The target is the dinitrogenase iron-molybdenum cofactor biosynthesis protein from Caldicellulosiruptor.

Target sequence: MKIAVMLIGDKISPHFGGSEKVCVYTIEDGAIVAKEYFNMPEHRAGLFAKFIKEKGADVVIAGSIGERARYIFDNLGIKYFIGVLGNPDEAVEKLLKGQLKSNEALANEIHEHEEELHHHLHEHSHRHRHIS

Starting minibinder: SLEEQYEEIFFIVMRSMGAARELGNDEIQDRLFDLLIASEQGADPAPIFRSLRAIGRELARLQREAALQ

Predicted structure:
């Protein structure tokens, strides 16, 4: 089994699409046997999802995952945990013990903040284009 | 509108990708990913739609063949 944890700095990324790196954990007989770090490609949902699939990930962990990326993962049969922040090793250890749970309320708060900012910038940008 | 065409491409790819996964067809999945990425990069929708229609016909045939086995 392989687990992808999305990273910004040394911590779990709040946003799947904003991740700088991914750490891919290889699990054998319930134990971590390898950790591999990769820089993420250009920040597009399709490219990110393809990259994760090519690394053989069965599970993805992030603070939030956008609707398009979730749709892609659902159709690939890749599971995900959202509303997960902090130390990546600790999150994987919780998952292996069956103790990791998505925090959907936190994920929604993170996602709604991103959506609110995006909506505000879109409205502002639209007004400027009309003037221009 | 062009935006509506790219959105339609996304959902056709998702539906087709699910079918390809159920069949265990990695080649079709890879082709679908290529079309999705081309769409994200702003490629002309017309050839993408033609490819998706061809893939859809291929998937329908494979699904029918699988049901007969």
């Amino acid at each position: 089994m392989k687990i992808a944890v999305m990273l910004i700095g040394d911590k779990i990324s709040p946003h799947f699409g904003g991740s700088e790196k991914v750490c891919v954990y290889t699990i054998e007989d319930g134990a971590i046997v390898a950790k591999e770090y990769f820089n993420m490609p250009e920040h597009r949902a399709g490219l990110f999802a393809k990259f994760i699939k090519e690394k053989g990930a069965d599970v993805v962990i992030a603070g939030s995952i956008g609707e398009r990326a979730r749709y892609i993962f659902d159709n690939l049969g890749i599971k995900y945990f959202i509303g997960v922040l902090g130390n990546p090793d600790e999150a994987v250890e919780k998952l292996l013990k069956g103790q990791l749970k998505s925090n959907e309320a936190l994920a929604n708060e993170i996602h709604e903040h991103e959506e609110e900012l995006h909506h505000h910038l879109h409205e502002h940008s639209h007004r400027h284009r009309h003037i221009s | 509108s062009l935006e509506e065409q790219y959105e339609e491409i996304f959902f056709i790819v998702m539906r087709s990708m699910g079918a390809a996964r159920e069949l265990g067809n990695d080649e079709i999945q890879d082709r679908l990913f290529d079309l999705l990425i081309a769409s994200e990069q702003g490629a002309d929708p017309a050839p993408i739609f033609r490819s998706l229609r061809a893939i859809g016909r291929e998937l329908a045939r494979l699904q029918r063949e699988a049901a007969l086995q």

All structures and binding changes here are computed by a model rather than measured.

## Variant 1

What's the verdict on the binder edit F10Y?

Prediction: Neutral, with binding about the same. In helix 1, F10 rests against the target's R68, Y71 and I72. Tyrosine gives up I72 but adds a hydrogen bond to the R68 backbone, perhaps an even trade. The starting design remains the running best.

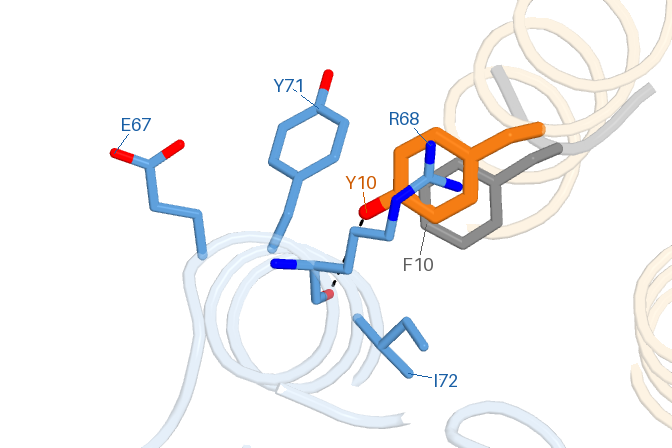
F10Y, with the old side chain gray, the new one orange, and target residues E67, R68, Y71 and I72 blue. Only one of the repeated predictions is pictured each time, with dashes for its possible hydrogen bonds; a bond that most other predictions lack is treated as absent in the text.

## Variant 2

Does binding survive Q41R intact?

Prediction: Yes, and it improves. In helix 2, Q41 only grazes the target's R44. Arginine lies against R44 and forms a salt bridge with the target's E42, which seems to outweigh having two positive charges close together. Q41R is carried forward.

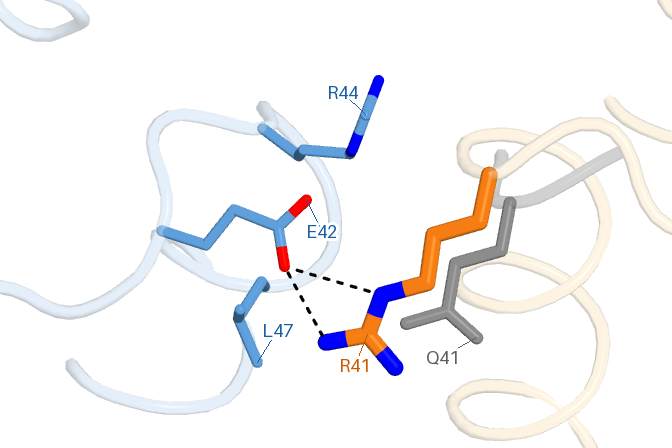
Q41R beside target residues E42, R44 and L47.

## Variant 3

Is it true that F10D, F11V and L36Q together would leave binding unaffected?

Prediction: No, binding would drop sharply. The original residues cover the target's G46, R68, Y71 and I72, and the variant cannot be placed reliably. Smaller or more polar side chains probably suit this largely nonpolar surface poorly, though no edit can be singled out.

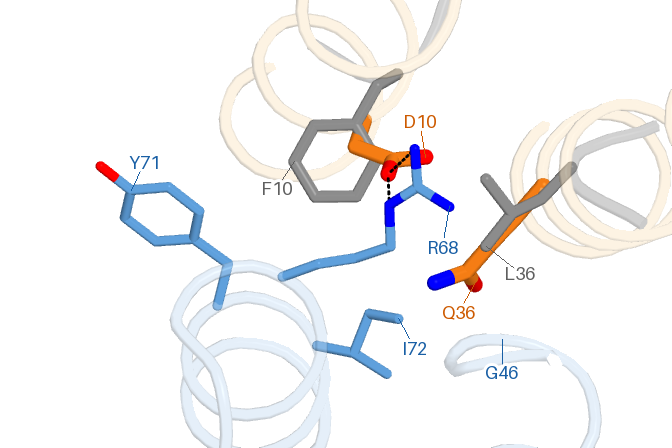
F10D and L36Q with target residues G46, R68, Y71 and I72.

## Variant 4

Imagine a binder that differs from the running best only by F10N, Q29R and E40M. How would its affinity compare?

Prediction: Much lower affinity, with no dependable binding geometry. Asparagine removes the ring lying against the target's Y71, arginine adds charge near its K53, and methionine removes the carboxylate beside its G46 backbone. Any of these could contribute.

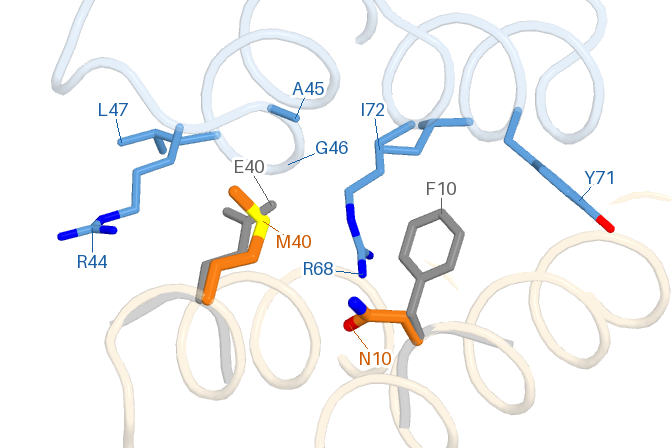
E40M and F10N overlaid on the earlier pose, near target residues R44, G46, R68 and Y71.

## Variant 5

Do F10W, R21M and R41M leave the target bound more firmly than the running best does?

Prediction: No, far less firmly. Methionine cannot keep the binder's R41 salt bridge to the target's E42. The other edits enlarge the ring beside the target's Y71 and replace the arginine touching its L76. The variant's placement is uncertain, and the effects cannot be separated.

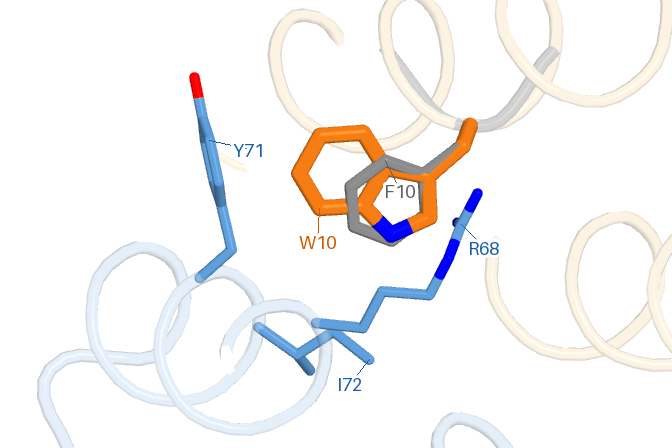
F10W overlaid on the earlier pose, with target residues R68, Y71 and I72.

## Variant 6

What's the verdict on M17W?

Prediction: Favourable, as binding improves. In helix 1, M17 touches the target's L76, while tryptophan spans both N75 and L76, so its broader surface may help. Nearby, the binder's R21 leaves L76 and hydrogen-bonds to the target's D74 backbone. M17W joins Q41R in the running best.

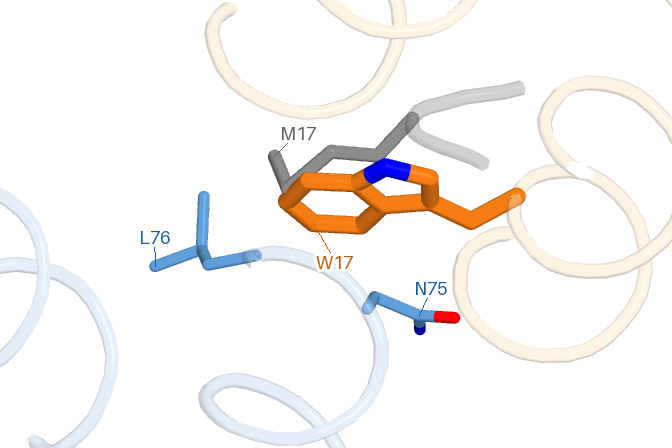
M17W beside target residues N75 and L76.

## Variant 7

Does binding survive M14A intact?

Prediction: No, it weakens. M14, in helix 1, reaches the target's Y71 and I72. Alanine keeps Y71 and gains a backbone hydrogen bond there, but falls short of I72. The binder's F10 also loses both residues, suggesting that methionine supports the surrounding hydrophobic packing.

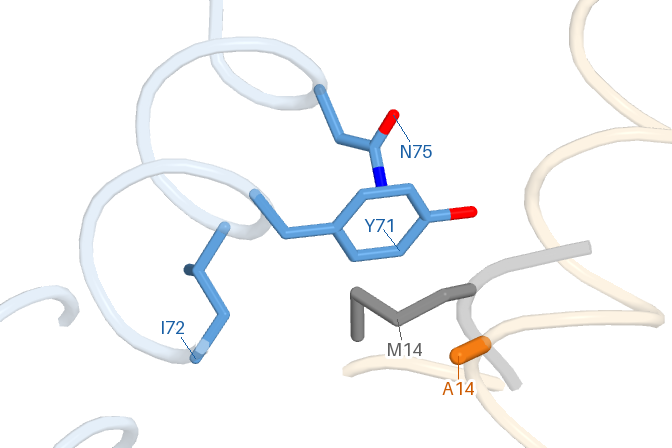
M14A with target residues Y71, I72 and N75.

## Variant 8

Is it true that G18S, I37F and E40Y would leave binding unaffected?

Prediction: No, binding would fall steeply. The binder's I37 and E40 fit against the target's G46 and L47, with E40 hydrogen-bonding to their backbone, while G18 skims the target's N75. Two new rings might crowd the G46 region, but there is no reliable structure to show it.

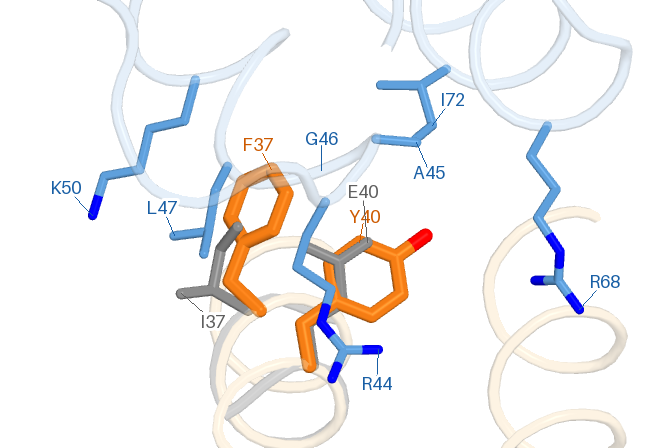
E40Y and I37F overlaid on the earlier pose, near target residues R44, G46, L47 and K50.

## Variant 9

Imagine the running best with only R21Y changed. How would its affinity compare?

Prediction: Far lower affinity. R21, in helix 1, lies against the target's N75 and hydrogen-bonds to its D74 backbone. A rigid ring may be unable to follow that flexible reach, although the variant's own contacts remain uncertain.

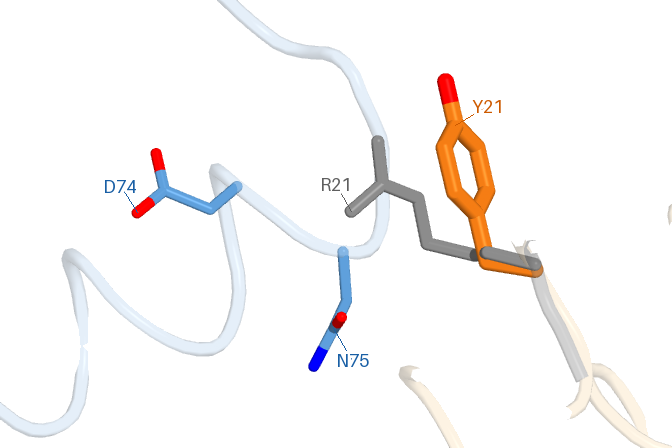
R21Y overlaid on the earlier pose, with target residues D74 and N75.

## Variant 10

Does Q29I leave the target bound more firmly than the running best does?

Prediction: No, much less firmly. Q29, in helix 2, only brushes the target's N75, and isoleucine finds no lasting contact. The binder's E40 loses its hydrogen bond to the target's L47 backbone, yet salt bridges form elsewhere. The contacts do not explain so large a drop.

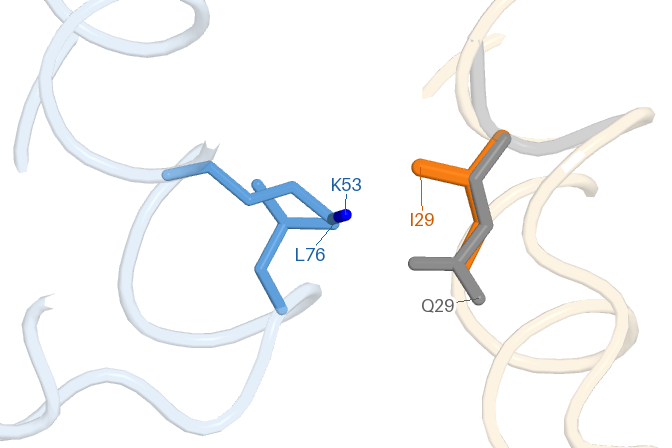
Q29I with target residues K53 and L76, the old binder overlaid on the new pose.

## Variant 11

What's the verdict on F10M, R21M and Q29M together?

Prediction: Unfavourable, with far weaker binding and no trustworthy placement. The binder gives up its ring against the target's R68, Y71 and I72, along with the arginine bonded to the D74 backbone. Flexible methionines may replace these poorly, but each edit's share is unknown.

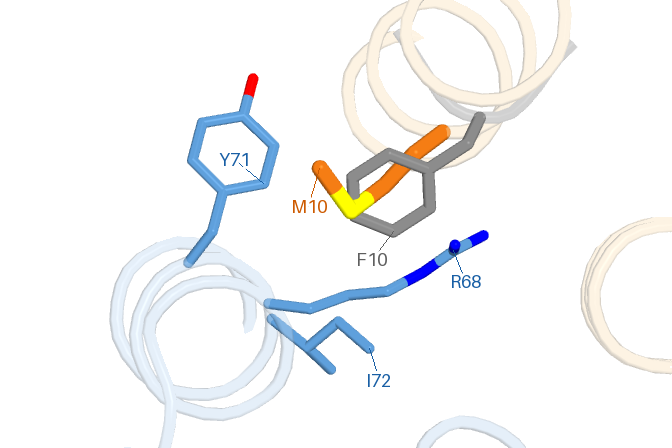
F10M beside target residues R68, Y71 and I72.

## Variant 12

Does binding survive E40H intact?

Prediction: No, it weakens greatly. E40, in helix 2, hydrogen-bonds to the backbone of G46 and L47, near the start of a target helix. Such sites expose NH groups that welcome a carboxylate. Histidine is probably a poor substitute, and the model settles on no clear complex.

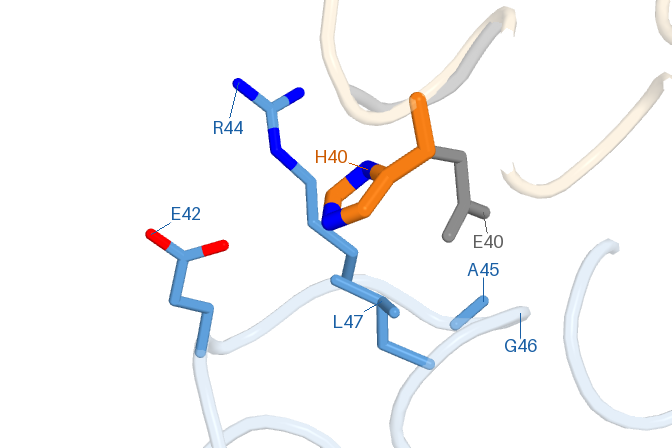
E40H overlaid on the earlier pose, near target residues R44, G46 and L47.

## Variant 13

Is it true that M14Y, W17F and Q29L would leave binding unaffected?

Prediction: No, binding would drop a long way. The edits reshape the side chains meeting the target's Y71, I72, N75 and L76. Hydrophobic character alone may be insufficient there, but without a credible arrangement for the variant, the cause stays open.

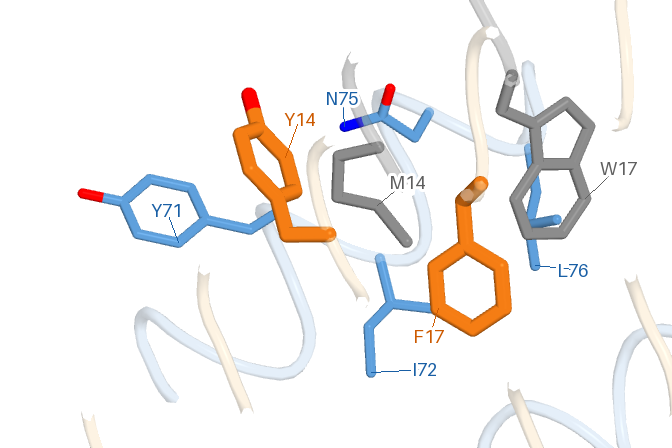
M14Y and W17F with target residues Y71, I72, N75 and L76.

## Variant 14

Imagine a version of the running best that differs only by E40D. How would its affinity compare?

Prediction: Lower affinity. Aspartate retains contact with the target's R44 and the hydrogen bonds to its G46 and L47 backbone, but no longer sits snugly against G46. The loss is milder than with histidine, suggesting that the carboxylate matters and that glutamate's length helps too.

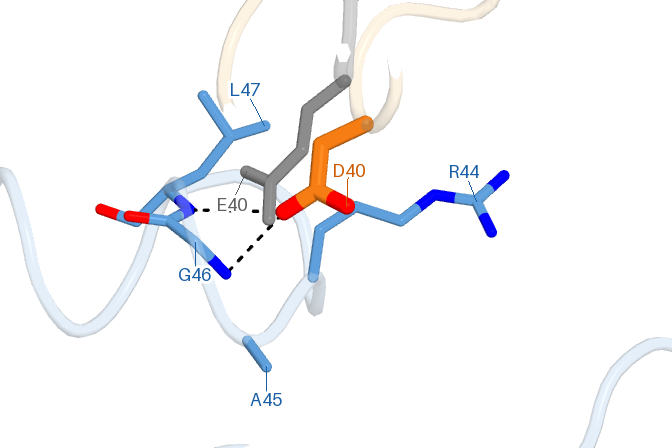
E40D beside target residues R44, A45, G46 and L47.

## Variant 15

Would F10V, W17I and F33D hold the target more firmly than the running best does?

Prediction: No, far less firmly. Three aromatic side chains go at once, including F33 in helix 2, which leans on the target's K50 and L76. Lost nonpolar coverage is a plausible cause, though the variant cannot be positioned with confidence.

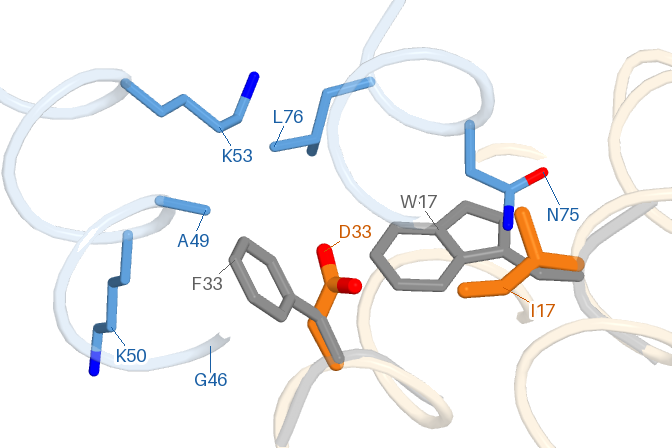
F33D and W17I overlaid on the earlier pose, near target residues K50, N75 and L76.

## Variant 16

What's the verdict on W17M, R21N and Q29I together?

Prediction: Favourable, with much stronger binding. All three new side chains meet the target's L76, and N21 hydrogen-bonds to its backbone, replacing the bond to D74. The binder's D26 also gains a salt bridge with the target's K53.

Q29I alone is strongly unfavourable in variant 10, so its effect appears to depend on its neighbours, and no single edit earns the credit. All three are carried forward, returning position 17 to methionine.

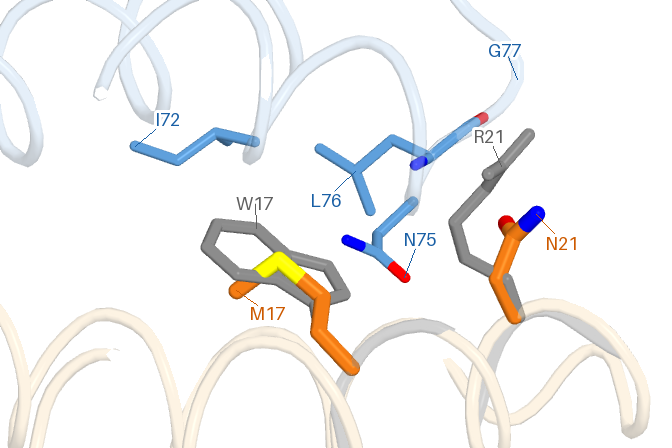
R21N and W17M with target residues I72, N75, L76 and G77, the old binder overlaid on the new pose.

## Variant 17

Does binding survive E7L, D30G and F33T intact?

Prediction: No, it weakens severely, leaving the complex ill-defined. The binder's E7 and D30 have little or no contact, whereas F33 nestles among the target's A49, K50, K53, I72 and L76. Threonine probably underfills that space, and glycine may loosen helix 2, but neither is tested alone.

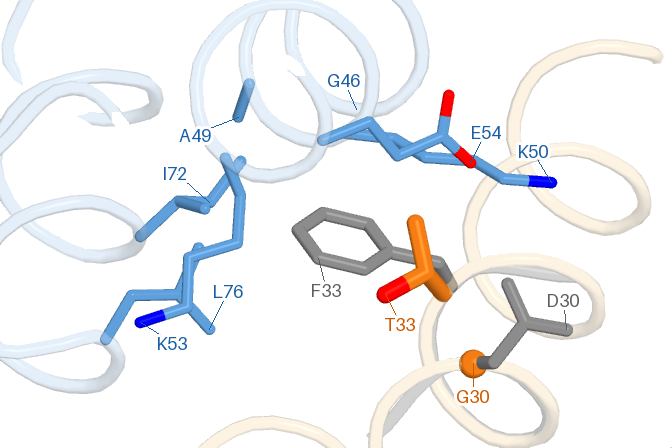
F33T and D30G near target residues A49, K50, K53, I72 and L76.

## Variant 18

Is it true that G18Y would leave binding unaffected?

Prediction: No, binding would drop. G18, in helix 1, hardly reaches the target's N75, while tyrosine rests against it. That added contact does not explain the loss, and the edit is not kept.

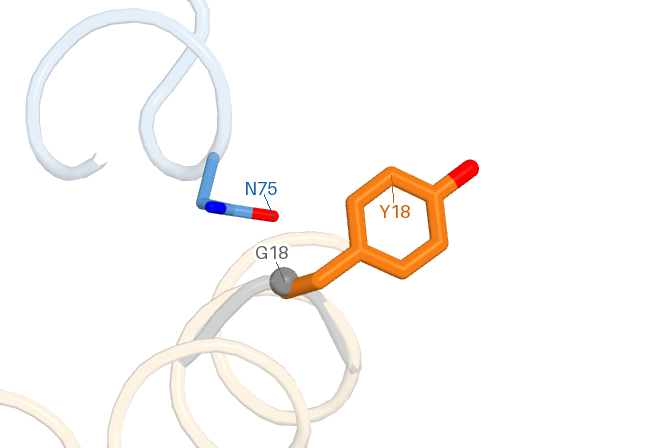
G18Y beside target residue N75.

## What this target wants

The best design overall is variant 16, which differs from the start by R21N, Q29I and Q41R and is predicted to bind far more strongly.

Final sequence: SLEEQYEEIFFIVMRSMGAANELGNDEIIDRLFDLLIASERGADPAPIFRSLRAIGRELARLQREAALQ

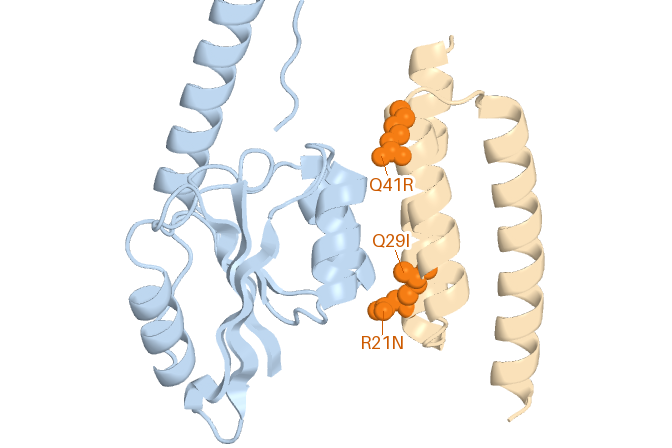
The final complex, with the target pale blue, the binder pale orange and the side chains that differ from the start as orange spheres.

The predictions favour a hydrophobic face spanning two binder helices. F10, F11 and M14 cover the target's patch around Y71 and I72, with tyrosine tolerated at binder position 10. The binder's F33 sets a ring between the target's K50 and L76, while its aliphatic L36 and I37 cover the target's G46 region. Around the target's L76, the favoured combination is nonpolar M17 and I29 with hydrogen-bonding N21.

Charged residues complete the modelled interface. Glutamate is the best residue tried at binder position 40, facing the target's backbone at G46. The binder's R41, D26 and D34 pair with the target's E42, K50 and K53, respectively.

The predictions disfavour alanine at binder position 14, histidine or aspartate at 40, tyrosine at 18 or 21, and combinations that strip the rings from 10 or 33. Positions 17, 21 and 29 are best judged together, since an edit that lowers predicted binding alone can belong to a set that raises it.